The target is a DUF7673 domain-containing protein from Acinetobacter.

Target sequence: MFQRLNQEESFKQDAQAKGVPILKRLVEVAKSDTGQSLVVRKFLLGCYDGQRFPFDLTDFRQLDLNLFQDCMAILAMDRSPTREVHEYLDGPEYKGLVNGGALFEQWAKTVKNFSSTD

Starting minibinder sequence: SASEQAVVDLLEEAKRLIARVPEDDEAGLERILARYLRIARGLPPEYGELLARVLTSRVEQEKLRRRRRRRR

The predicted pose of the binder on its target:
């Protein structure tokens, strides 16, 4: 039991260390208006609030492999979260013009319109 | 080992106490964390550090779960 506890904590720390820079890269991808950018935006909104923004898993088929792998890394980080995905964008060394909560709510307005037509 | 079992037992005890903290009592979660962090400092370093990290994560996860429930 102790060894499993140790292995799980190690997995979590590794997933968070790798996931935070990947998340920031995916956020930049999600700002564009391409088809893959929309999929990434919808995916991140699903992590942010899955009840408001259910994510269609088959949309992953539209992603280039590297973007898909990045999304899987975010799921690994968010498996046992201590912070919401948008809160990683609020850190002092990453504070700029981006407020994580405000950014995600701005995205929510654009994706909600598209989701209602799908 | 006895030290490994102590970490498991302390973590299970802390989880039971966390489950009894009222949903609106975030300070109660912090008091439990502080108590077990003090206990962790009395353990050999490798065991104390693991207990501290796991329990800190558990308390932060519980705070997050409670915030999500209130969002509706």
């Amino acid at each position: 039991m102790f060894q499993r506890l140790n292995q799980e904590e190690s997995f979590k720390q590794d997933a968070q260390a790798k996931g935070v820079p990947i998340l920031k890269r995916l956020v930049e991808v999600a700002k564009s208006d391409t088809g893959q950018s929309l999929v990434v935006r919808k995916f991140l909104l699903g992590c942010y609030d899955g009840q408001r923004f259910p994510f269609d898993l088959t949309d992953f088929r539209q992603l280039d492999l590297n973007l898909f792998q990045d999304c899987m890394a975010i799921l690994a980080m968010d498996r046992s979260p201590t912070r919401e995905v948008h809160e990683y964008l609020d850190g002092p060394e990453y504070k700029g013009l981006v407020n994580g909560g405000a950014l995600f709510e701005q995205w929510a307005k654009t994706v909600k319109n598209f989701s209602s037509t799908d | 080992s006895a030290s490994e079992q102590a970490v498991v037992d302390l973590l299970e005890e802390a989880k039971r106490l966390i489950a009894r903290v009222p949903e609106d009592d975030e300070a109660g979660l912090e008091r439990i964390l502080a108590r077990y962090l003090r206990i962790a400092r009395g353990l050999p370093p490798e065991y104390g550090e693991l207990l501290a990290r796991v329990l800190t994560s558990r308390v932060e996860q519980e705070k997050l779960r409670r915030r999500r429930r209130r969002r509706r």

All structures and binding changes described here are computational predictions rather than experimental observations.

## Mutant 1

After Y47->I and L50->N, predicted affinity was lower than that of the reference (the best design so far, here the starting one). Both binder residues lay in helix 3, where Y47 had rested against target F2, and L50 against target F2, N6 and E9. The mutant could not be placed reliably on the target. A polar asparagine may have covered the F2 ring poorly, although the two changes were not separated.

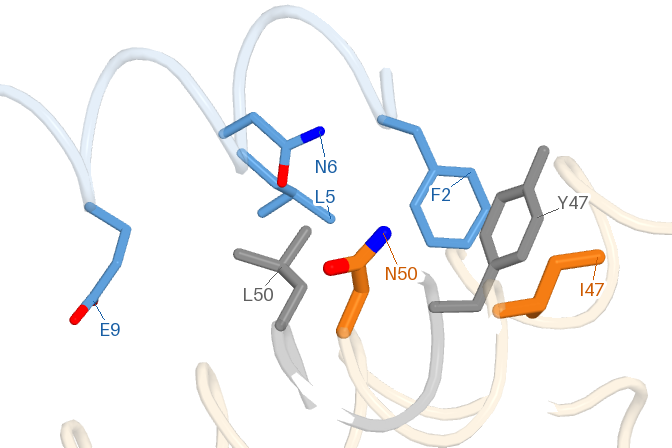
L50->N and Y47->I near target F2, L5, N6 and E9, with old side chains in gray, new ones in orange and target residues in blue. In every panel, a dashed line is a polar contact in that particular model; some don't hold up in repeat predictions, and the text doesn't count them.

## Mutant 2

When V7->P and L50->I were introduced, the modelled complex was weaker, and its geometry was uncertain. Both original binder residues had touched target F2. Proline lacks a backbone amide hydrogen and could have distorted helix 1, while isoleucine branches closer to the backbone than leucine and may have fitted differently.

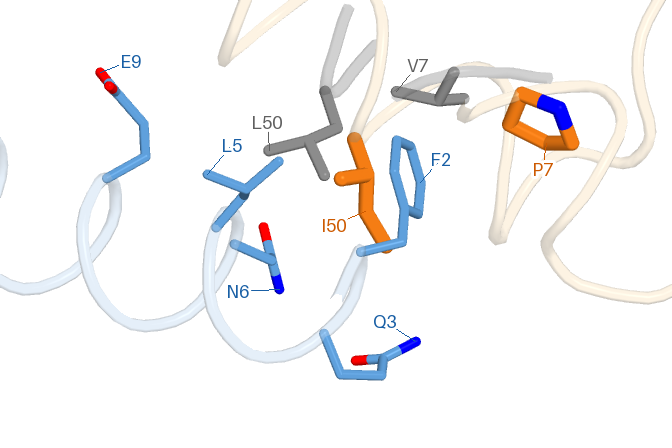
L50->I and V7->P beside target F2, L5, N6 and E9.

## Mutant 3

With E4->F and L50->Y in place, the binder was predicted to underperform the reference. Binder E4, in helix 1, had bordered target F2 together with L50. No dependable binding mode emerged, perhaps because two added aromatic rings crowded that site.

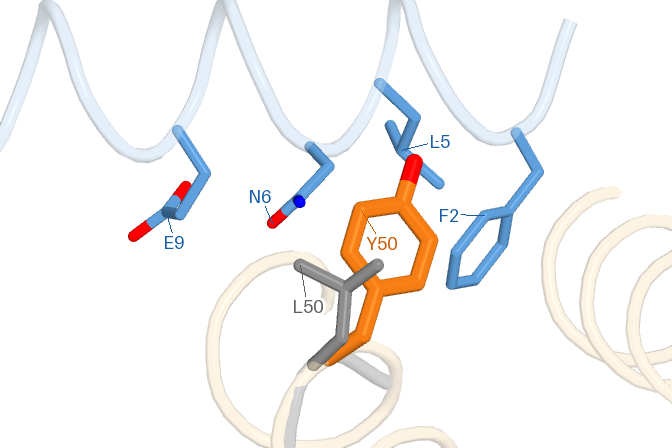
L50->Y, superimposed on the earlier design's pose, with target F2, L5, N6 and E9.

## Mutant 4

Computed affinity following R67->M and R68->I turned out lower, with no well-defined complex. Near the end of binder helix 3, R67 had lacked a steady partner, whereas R68 had formed a salt bridge with target E84. Isoleucine cannot pair with a carboxylate, so loss of that bridge was a plausible cause.

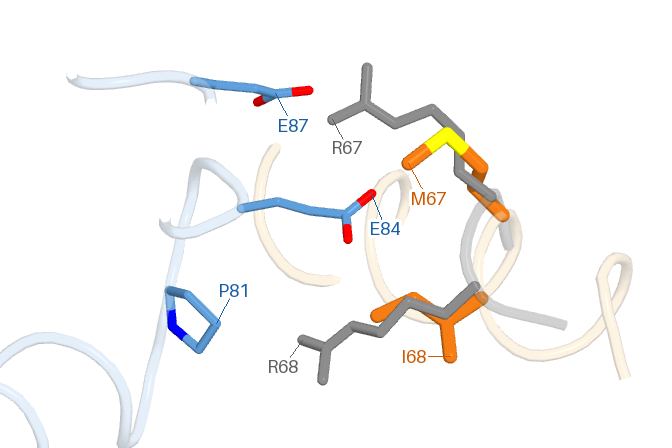
R68->I and R67->M near target P81, E84 and E87.

## Mutant 5

Relative to the reference, E4->Y and E60->R made the predicted interaction weaker. Binder E4 had lain against target F2, and E60, in helix 3, against target T82. The new contacts could not be assigned with confidence. As in mutant 3, a ring at position 4 may have been unsuitable, but neither mutant isolated it.

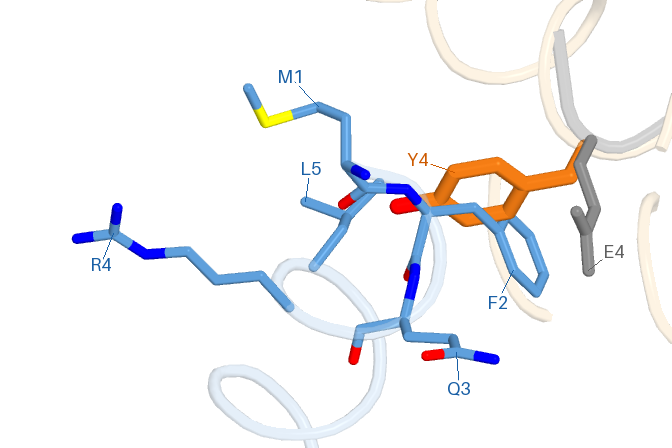
E4->Y, overlaid on the earlier design's pose, with target residues M1 to L5.

## Mutant 6

Under V7->L and R68->A, the modelled interface became weaker, and the binder's placement was unresolved. Leucine added bulk beside target F2, and alanine removed the charge that had paired with target E84. Together with mutant 4, this suggested a need for arginine at binder position 68. The starting design remained the reference.

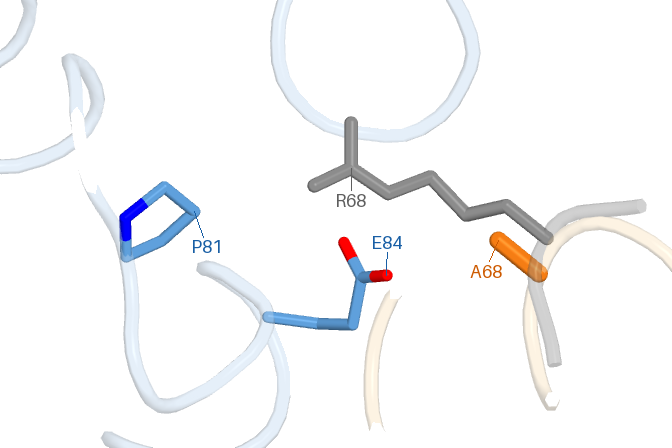
R68->A near target P81 and E84.

## Mutant 7

After Q61->E and L64->V, both in helix 3, predicted affinity was higher. Binder E61 kept the glutamine's contact with target S80 and added a salt bridge to target K12, while the smaller V64 still met the target loop from P81 to E84. Elsewhere, binder S57 gained a hydrogen bond to target E9, and R68 bonded to the backbone of target C47 and Y48. Binder V8 lost contact with target F2, L50 with E9, and R53 its hydrogen bond to Q13.

The new charge pair and a slight reseating of the helix may both have contributed. This mutant became the reference.

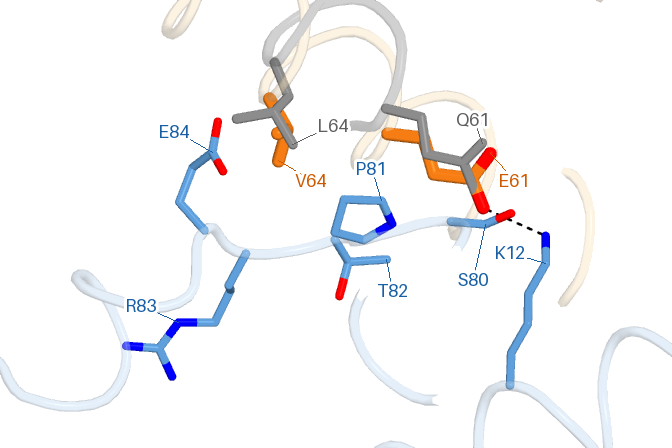
L64->V and Q61->E with target K12 and residues S80 to E84.

## Mutant 8

When V7->L and E60->Q were introduced, the modelled complex was about as tight as before, and neither change was kept. Binder L7 still touched target F2 and Q60 still touched T82, although a salt bridge between binder R71 and target D49 disappeared. The tolerance of leucine here pointed to R68->A as the likelier problem in mutant 6.

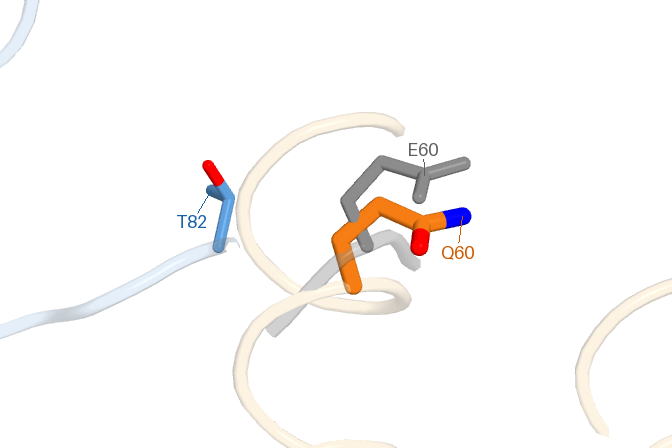
E60->Q beside target T82.

## Mutant 9

With E61->H and R72->L in place, the binder fell below the reference in predicted binding and had no reliable orientation. Histidine, mostly uncharged at neutral pH, could not be expected to replace the salt bridge from binder E61 to target K12. The binder's terminal R72 had only grazed target Q51, but its loss may also have mattered.

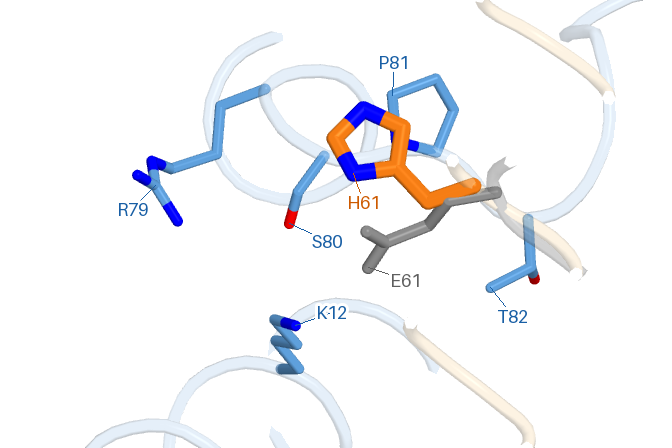
E61->H near target K12 and residues R79 to T82.

## Mutant 10

Computed affinity following Y47->S and R67->E was essentially unchanged, and the reference was retained. Binder S47 only brushed target F2, which the tyrosine had contacted fully. E67 lost the salt bridge that R67 made with target E87 in this reference, and binder V64 lost contact with target R83. Neither the ring at position 47 nor that bridge appeared essential, which cast more suspicion on L50->N in mutant 1.

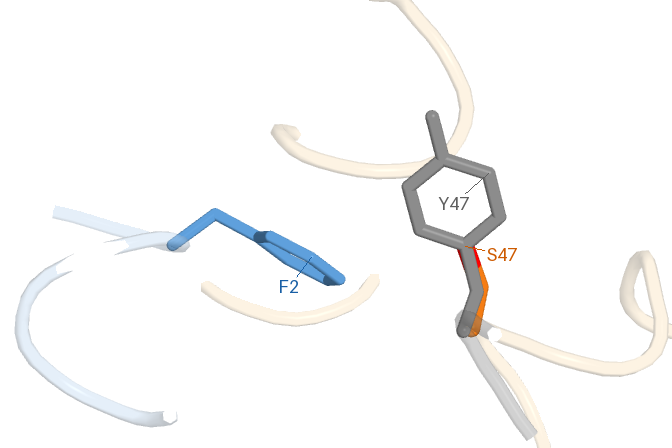
Y47->S beside target F2.

## Mutant 11

Relative to the reference, E4->L and R72->Y weakened the predicted interaction and left the binding mode uncertain. Binder E4 had flanked target F2, and R72 had lightly touched Q51. Both changes replaced a charged side chain with a more hydrophobic one at an end of the interface, where solvent exposure may favor charge. The earlier contacts did not show which mattered.

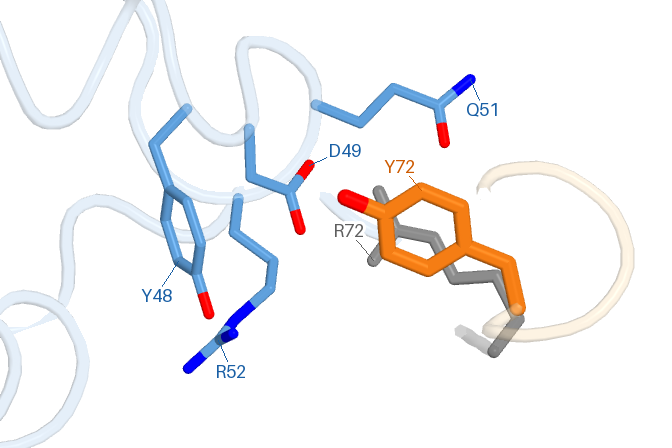
R72->Y, superimposed on the earlier design's pose, near target Y48, D49, Q51 and R52.

## Mutant 12

Under E30->Q and E60->K, the modelled interface became neither clearly stronger nor weaker, and the changes were dropped. Binder position 30, in helix 2, had no steady target contact in either form. K60 touched target T82 as glutamate had, suggesting that this neutral partner was indifferent to charge. Binder R68 gained a salt bridge to target D78 but lost its hydrogen bond to the Y48 backbone.

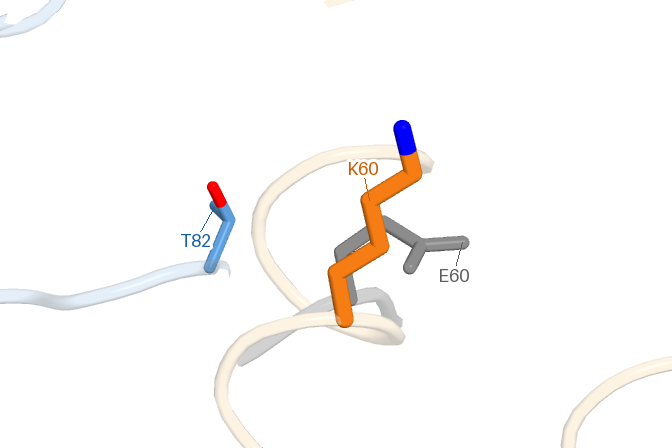
E60->K beside target T82.

## Mutant 13

After E30->H and S57->R, predicted affinity was higher. In helix 3, binder S57 had offered a hydrogen bond to target E9. The longer arginine lay along target E9 and K12, formed a salt bridge with E9 and hydrogen-bonded to Q16. Binder V8 also regained contact with target F2. Because H30 made no steady contact, arginine's reach and charge were the likelier explanation, though untested alone. Both changes entered the reference.

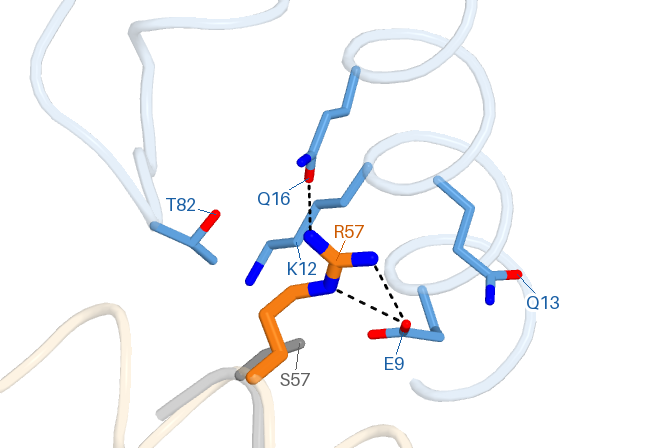
S57->R with target E9, K12, Q13 and Q16.

## Mutant 14

When V8->L and E60->R were introduced, the modelled complex was little different, so the reference stood. Binder L8, in helix 1, preserved valine's contacts with target M1 and F2, and R60 stayed against T82. Binder R68 lost its hydrogen bond to the target Y48 backbone. Arginine was thus tolerated at position 60, making E4->Y the more probable liability in mutant 5.

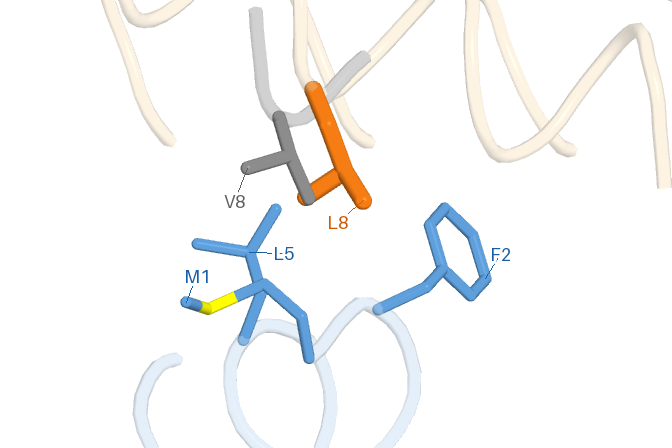
V8->L beside target M1, F2 and L5.

## Mutant 15

With V54->I and E62->S in place, the binder was predicted to outperform the reference, and both helix 3 changes were carried forward. Binder I54 touched target L5 and E9, as valine had, and position 62 had no steady contact before or after. Binder R67 lost its salt bridge to target E87. The contacts did not explain the gain, although isoleucine's extra carbon may have filled the space more snugly.

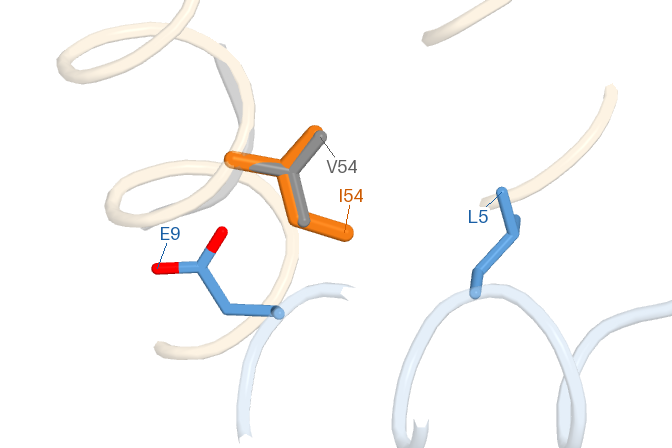
V54->I beside target L5 and E9.

## Mutant 16

Computed affinity following L11->V and Y47->H turned out higher, and both changes were kept. Binder V11, in helix 1, retained leucine's contact with target L5, and H47 retained tyrosine's contact with F2. Binder V8 newly reached target L5. The smaller side chains may have let helix 1 settle closer, but their separate contributions were unknown.

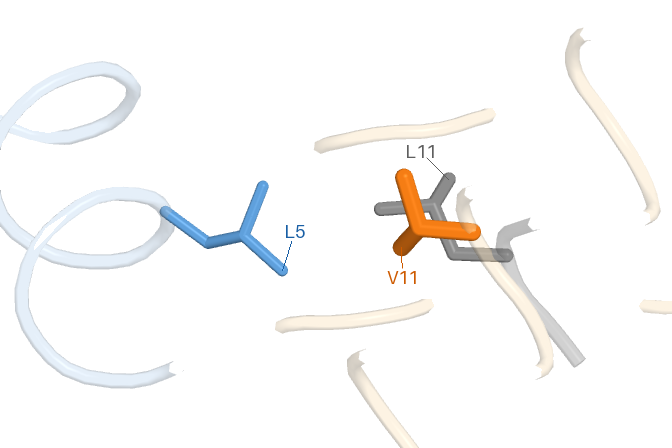
L11->V beside target L5.

## Final design and target preferences

Mutant 16 was the best design overall, with a confidently modelled interface and far better predicted binding than the start. It carried L11->V, E30->H, Y47->H, V54->I, S57->R, Q61->E, E62->S and L64->V.

Final sequence: SASEQAVVDLVEEAKRLIARVPEDDEAGLHRILARYLRIARGLPPEHGELLARILTRRVEESKVRRRRRRRR

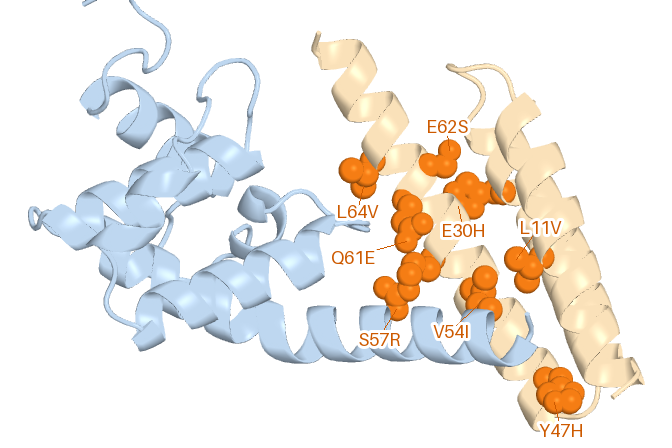
The whole final complex, with the target in pale blue, the binder in pale orange and side chains that differ from the start as orange spheres.

The predictions favored modestly sized, mostly nonpolar side chains around target M1, F2 and L5, supplied by binder V7, V8, V11, H47 and L50. Leucine at position 7 or 8 brought no evident gain. Further along the same target helix, they favored I54 against E9, followed by complementary charges: binder R57 for target E9 and Q16, and binder E61 for target K12.

At the target's P81 to E84 loop, a compact valine sufficed at binder position 64, while position 60 accepted acidic, neutral and basic side chains. The binder's basic end completed the modelled interface, with R68 engaging target E84 and the C47 and Y48 backbone, R71 the Y48 backbone, and R72 Q51.

The predictions disfavored replacing binder L50 or R68, placing hydrophobic residues at position 4 or 72, and introducing proline at 7 or histidine at 61. Because every mutant carried two changes, these preferences for individual positions remained inferences.